How can a nanobody grip a surface that combines greasy helical side chains, scattered charges and the exposed backbone of a strand? This site, on a methyltransferase domain-containing protein from Cytobacillus firmus, calls for nonpolar packing while still giving its polar groups partners.

Target sequence: MESDLFRLLHEKISAVIDTYSADSDTPAFILDAGCGEGSHLEKILGNSRNRTLTGIGLDLSKAGIAQAAKRYKQSIWLVGDLAKSPLADHSMNVILNIFSPSNYKEFKRILVPDGLIIKVVP

Starting nanobody (VHH): QVQLVESGGGSVQAGGSLRLSCAASGNTLSNYALGWFRQAPGKEREGVAALDGETGRTYYADSVKGRFTVSLDNAKNTVYLQMNSLKPEDTALYYCAALRQRSPDEGGDVIFYGYWGQGTQVTVSA

Predicted complex (target, then binder):
């Protein structure tokens, strides 16, 4: 609950995801690439109306991921390098990249063909 | 591209009022998410108020609800923070921020860009 502007940002991101998944009942996966301790992903999931959306957080920080896994039980939390992620080809419907370095080669590998990338540039 | 310049800071005694302004140049703010932040010495930066320039919806930190009001004047391209019933704990550097969503019609990517002002000092004496 650090910033009301970030709350608004999370709501706008959730609205984009809801528009992207409108008229779809298909289960979907959303990756937070560089998720830290997981608060962005969880707030975005909490705002979304898509109840079939499964969250995955990936970060190099073992401490951040351990904190996320203790706090947020409904998402999957992975320690890993985005450049060598453990995710399968074409397995993610949405990729979030919030204030973190991008790896578009890896994003394209793991993203489904009509998948969505949402980036927030500081 | 937008540039943000804050003004209206100063010194005031507890119980007083100040109005901060954040004037934008470059682009209009009506499609932006807008916010005011503050940082006191030795403390983490915190959000104070936010306004959705598109819908007009406003948000406030609990510590300022009922005392502070954020607003947007589209004709002047300026966002305001009206601060009433000021307390010494409101002493901080105040700065505004704006977030813009880029159009999602470019290959599926959606990009949000952030713009930040330099800040204006508010000092509240007991």
């Amino acid at each position: 609950m650090e910033s009301d502007l970030f709350r608004l940002l999370h709501e706008k991101i959730s609205a984009v995801i809801d528009t992207y998944s409108a008229d779809s009942d298909t289960p979907a996966f959303i990756l937070d690439a560089g998720c830290g301790e997981g608060s962005h992903l969880e707030k975005i999931l909490g705002n979304s109306r898509n109840r079939t959306l499964t969250g995955i957080g990936l970060d190099l920080s073992k401490a951040g991921i351990a904190q996320a896994a203790k706090r947020y039980k409904q998402s999957i939390w992975l320690v890993g390098d985005l450049a060598k992620s453990p995710l399968a080809d074409h397995s993610m419907n949405v990729i979030l990249n919030i204030f973190s370095p991008s790896n578009y080669k890896e994003f394209k590998r793991i993203l489904v063909p009509d998948g969505l990338i949402i980036k927030v540039v500081p | 591209q937008v540039q943000l310049v804050e003004s209206g800071g100063g010194s005031v005694q507890a119980g007083g009022s100040l109005r901060l302004s954040c004037a934008a140049s470059g682009n209009t703010l009506s499609n932006y998410a807008l916010g005011w932040f503050r940082q006191a010495p030795g403390k983490e930066r915190e959000g104070v108020a936010a306004l959705d320039g598109e819908t007009g919806r406003t948000y406030y930190a609990d510590s300022v609800k009922g005392r502070f009001t954020v607003s947007l004047d589209n004709a002047k391209n300026t966002v305001y923070l009206q601060m009433n019933s000021l307390k010494p704990e409101d002493t901080a550097l105040y700065y505004c921020a704006a977030l813009r969503q880029r159009s999602p019609d470019e290959g599926g990517d959606v990009i949000f860009y952030g713009y930040w002002g330099q800040g204006t000092q508010v000092t509240v004496s007991a």

All structures and outcomes here are computed: each effect comes from comparing predicted interfaces, and nothing is measured. Numbering runs sequentially along each chain rather than by an antibody scheme. Every mutation is in the binder and is made on the baseline, the best design so far.

## Mutant 1

Does R to K at position 57, in CDR2, make a better predicted binder?

Result: No, it is about the same. The arginine forms a salt bridge with target E11, which the shorter lysine only grazes. That bridge seems to contribute little, and R57 stays.

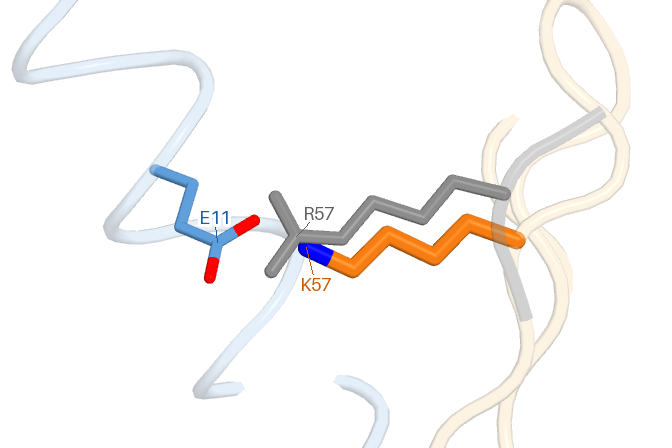
R to K at position 57 beside target E11, with the old side chain gray, the new one orange and target residues blue. Here and below, any dashes link polar atoms that lie close in one sampled model; the discussion ignores those that don't recur across predictions.

## Mutant 2

Is the target predicted to be held more firmly with G to F at position 108, in CDR3?

Result: No, less firmly. The glycine only brushes target L116, and the mutant has no reliable modelled pose. The loop may need glycine's flexibility or lack room for a ring.

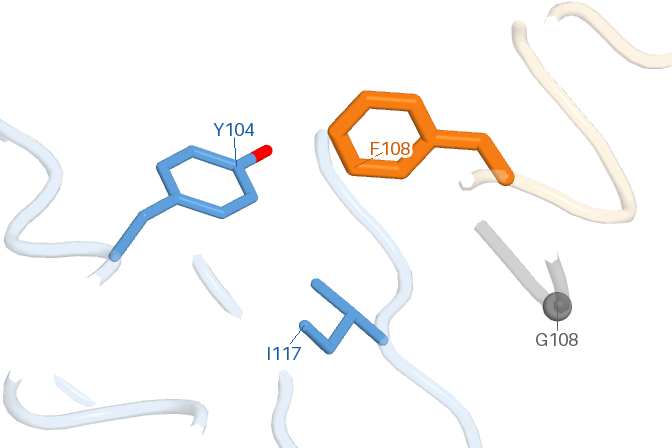
G to F at position 108, laid onto the baseline's pose, near target Y104 and I117.

## Mutant 3

What is the net effect on predicted binding of Y to T at position 113, in CDR3?

Result: A net gain. Both side chains pack against target V121, so the contacts do not explain it. Threonine's branched shape may suit this extended stretch of backbone. T113 joins the baseline.

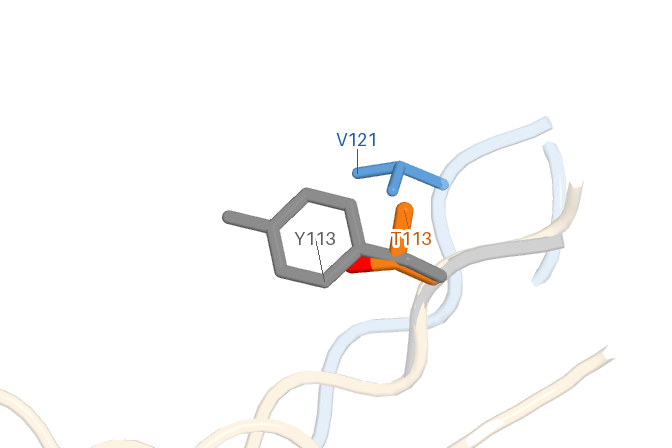
Y to T at position 113 beside target V121.

## Mutant 4

Does A to L at position 33, in CDR1, improve predicted binding?

Result: Yes, greatly. Alanine reaches only L8 on the target helix, whereas leucine also reaches L9 and K12. It probably fills a nonpolar gap, outweighing the loss of a backbone hydrogen bond between binder G114 and target V121. L33 is carried forward.

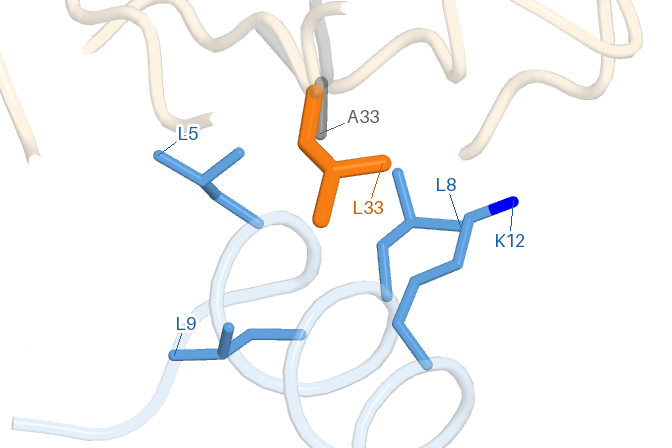
A to L at position 33 among target L5, L8, L9 and K12.

## Mutant 5

Is a firmer hold predicted with D to T at position 52, in CDR2?

Result: No, a far weaker one. Aspartate packs on target L8 and forms a salt bridge with target K12, while neutral threonine merely skims L8. Binder R57 also loses its bridge, although binder G114 regains its backbone bond. The missing charge beside K12 is the likeliest cause, and D52 stays.

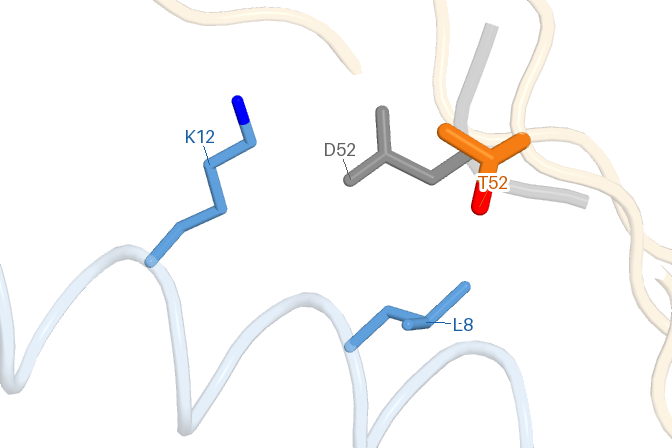
D to T at position 52 near target L8 and K12.

## Mutant 6

What net effect on binding is predicted for I to F at position 111 together with F to I at position 112, both in CDR3?

Result: A large net loss, with no trustworthy pose. In the baseline, binder I111 hardly meets target K119 and V121. Binder F112, however, packs against target L9, K12, I13, I118 and V120, and its backbone bonds to K119 and V121. Removing that ring is a plausible cause, but this pair cannot separate the two mutations.

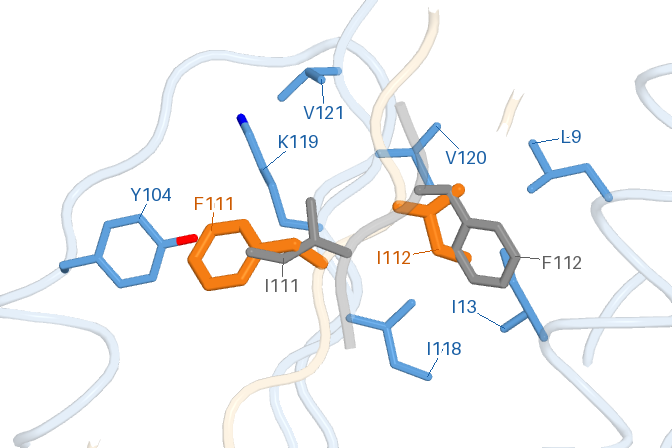
I to F at position 111 and F to I at position 112, with target L9, I13, Y104 and I118 through V121.

## Mutant 7

Does L to M at position 51, in CDR2, give a better predicted binder?

Result: No, it is much the same. Either side chain makes only glancing contact with target L8, so this nonpolar swap probably matters little to the interface. L51 remains.

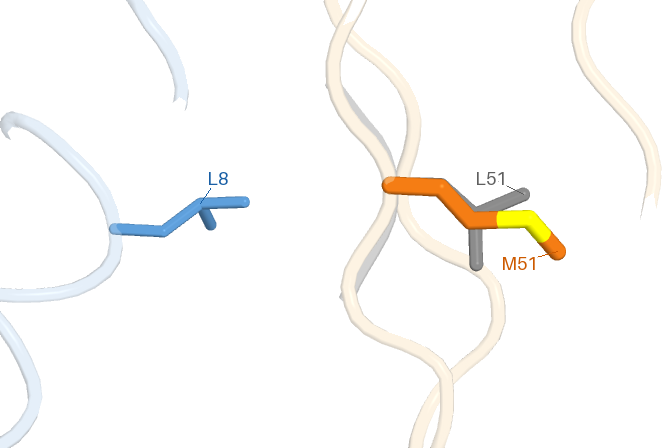
L to M at position 51 near target L8.

## Mutant 8

Is the target expected to be bound more firmly with F to L at position 112 alone?

Result: No, far less firmly. The phenylalanine lodges between the target's helix and strand, and with leucine no dependable pose emerges. Nonpolar character alone seems insufficient: the pocket probably needs the ring's size and flat shape. F112 stays.

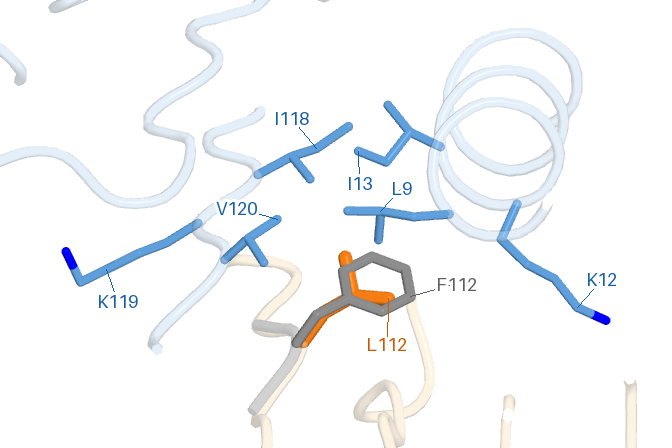
F to L at position 112 among target L9, K12, I13, I118, K119 and V120.

## Mutant 9

How does L to F at position 33 change predicted binding overall?

Result: It brings a large loss. Leucine nestles against target L8, L9 and K12, but the phenylalanine mutant cannot be placed with confidence. A rigid ring may be too bulky for this space, and L33 stays.

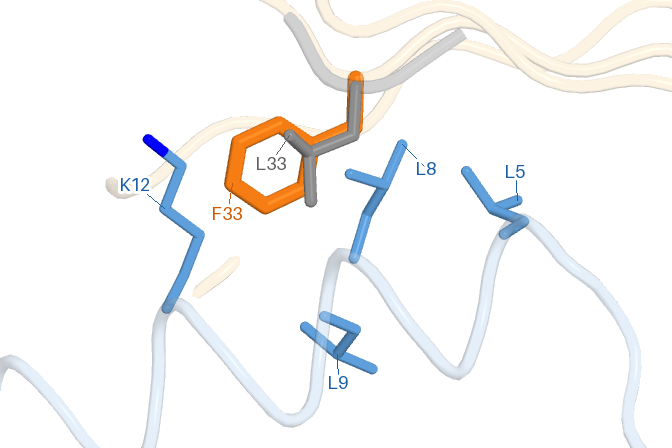
L to F at position 33 with target L5, L8, L9 and K12.

## Mutant 10

Does D to I at position 109, in CDR3, make a better predicted binder?

Result: No, a worse one. Both residues pack on target I117. Binder G108 and G114 gain backbone bonds to the target, but binder V110 loses its packing on target V16 and I118. A nonpolar side chain here may seat the loop less well, so D109 is retained.

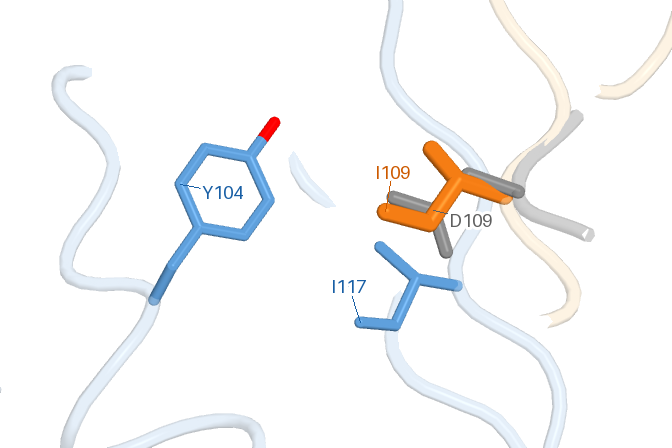
D to I at position 109 near target Y104 and I117.

## Mutant 11

Is the modelled hold any firmer with L to V at position 51?

Result: No, it is about as firm. Valine, like leucine, scarcely reaches target L8. Binder R57, Y59 and A61 pick up contacts with the target helix while binder V110 leaves target V16, with no clear net effect. L51 stays.

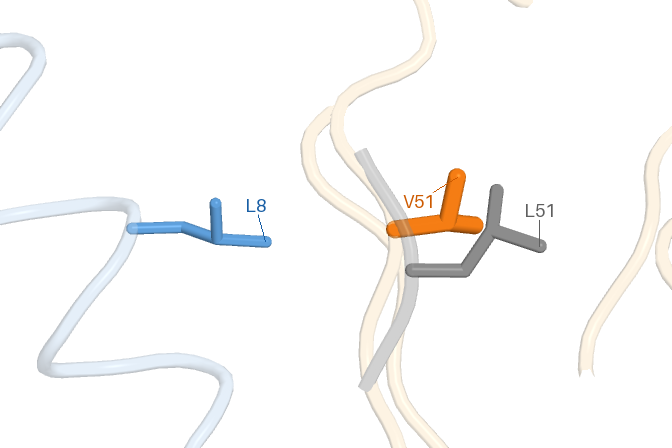
L to V at position 51 near target L8.

## Mutant 12

What is the predicted net effect on binding of D to F at position 109 with T to I at position 113?

Result: A large net loss. The ring extends packing from target I117 to Y104 and K119, while position 113 makes only marginal contact with target V121 before and after. Binder A61, G108 and G114 gain backbone bonds, but binder V110 again loses target V16 and I118. Neither mutation can be blamed alone, though added contacts evidently do not guarantee a better prediction. Both are dropped.

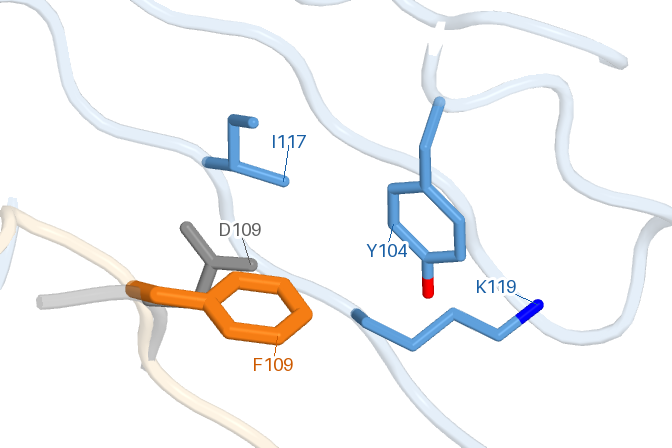
D to F at position 109 with target Y104, I117 and K119.

## Mutant 13

Does G to L at position 114, in CDR3, improve predicted binding?

Result: Yes, by a wide margin. Glycine lies at the fringe of target V121 and P122. Leucine packs against target F6 and F99 and restores the backbone bond to V121, and binder F37 now reaches F6 too.

Covering these aromatic rings is the likely benefit, since the backbone bond also returns in mutants that fare poorly. The gain comes despite lost contacts from binder L33, D52 and R57 to target L9, L8 and E11, respectively. L114 enters the baseline.

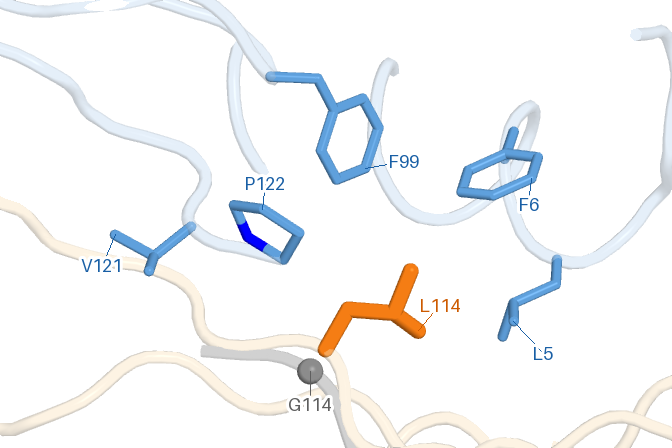
G to L at position 114 among target L5, F6, F99, V121 and P122.

## Mutant 14

Is firmer binding predicted with L to I at position 99 plus D to E at position 109, both in CDR3?

Result: Yes, firmer. Isoleucine adds target L5 to the contact that leucine makes with target L9. Glutamate keeps the packing on target I117 and, being longer than aspartate, also packs on and hydrogen-bonds to target Y104. Binder L33 recovers target L9 and binder G108 bonds to the backbone of target I117, while binder V110 loses target I118. Either mutation could be responsible, and both are kept.

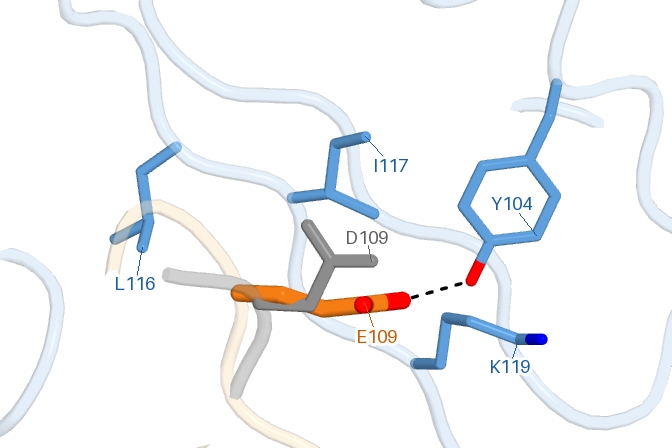
D to E at position 109 with target Y104, L116, I117 and K119.

## Mutant 15

What does L to W at position 33 do to predicted binding on balance?

Result: It causes a large loss. Tryptophan keeps leucine's contacts with target L8 and K12 but misses L9, and binder E54 loses its salt bridge to K12. As with phenylalanine, the ring is probably too large to fit well. L33 stays.

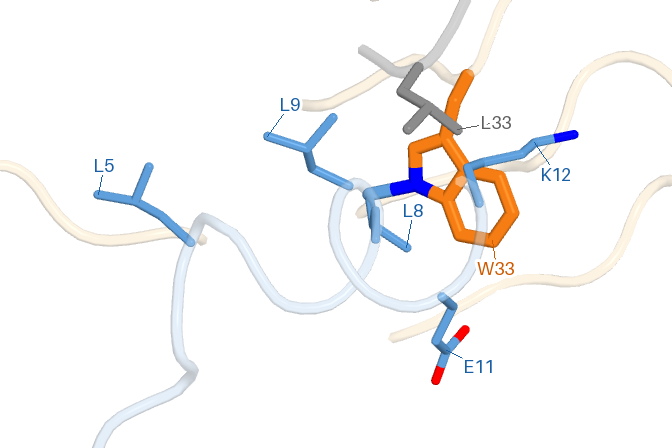
L to W at position 33 with target L5, L8, L9, E11 and K12.

## The final design

The best design is mutant 14, which has a confidently modelled interface and is predicted to bind far better than the starting nanobody. It carries A to L at position 33, L to I at 99, D to E at 109, Y to T at 113 and G to L at 114.

Final sequence: QVQLVESGGGSVQAGGSLRLSCAASGNTLSNYLLGWFRQAPGKEREGVAALDGETGRTYYADSVKGRFTVSLDNAKNTVYLQMNSLKPEDTALYYCAAIRQRSPDEGGEVIFTLYWGQGTQVTVSA

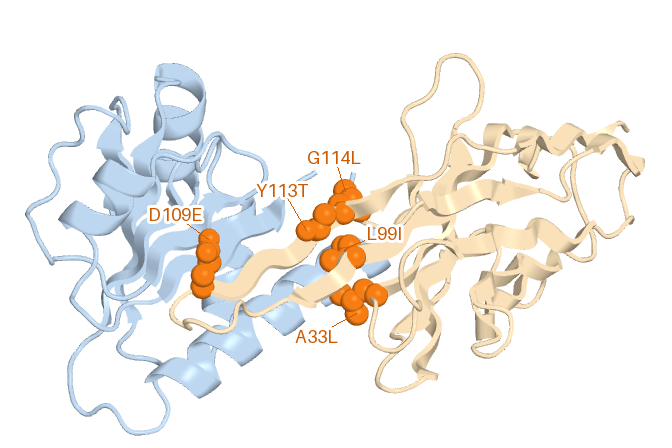
The whole final complex, with the target pale blue, the binder pale orange and side chains that differ from the start as orange spheres.

## What this target wants

The predictions favor a CDR3 that pairs its backbone with target I117, K119 and V121, anchored by binder F112 between helix and strand. They favor leucine at binder position 33, against target L8, L9 and K12, and at 114, against target F6 and F99. Binder F37, A50, Y59 and I99 complete the packing along the helix.

Among polar residues, they favor an acid at binder position 52 facing target K12, joined by binder E54, and threonine over tyrosine at 113. Glutamate at 109 supplies a partner for target Y104, though its benefit appears only together with I99. Binder positions 51 and 57 tolerate the conservative changes tried.

The predictions argue against aromatic rings at binder positions 33 and 108, a smaller aliphatic side chain at 112, loss of the charge at 52, and a nonpolar residue at 109.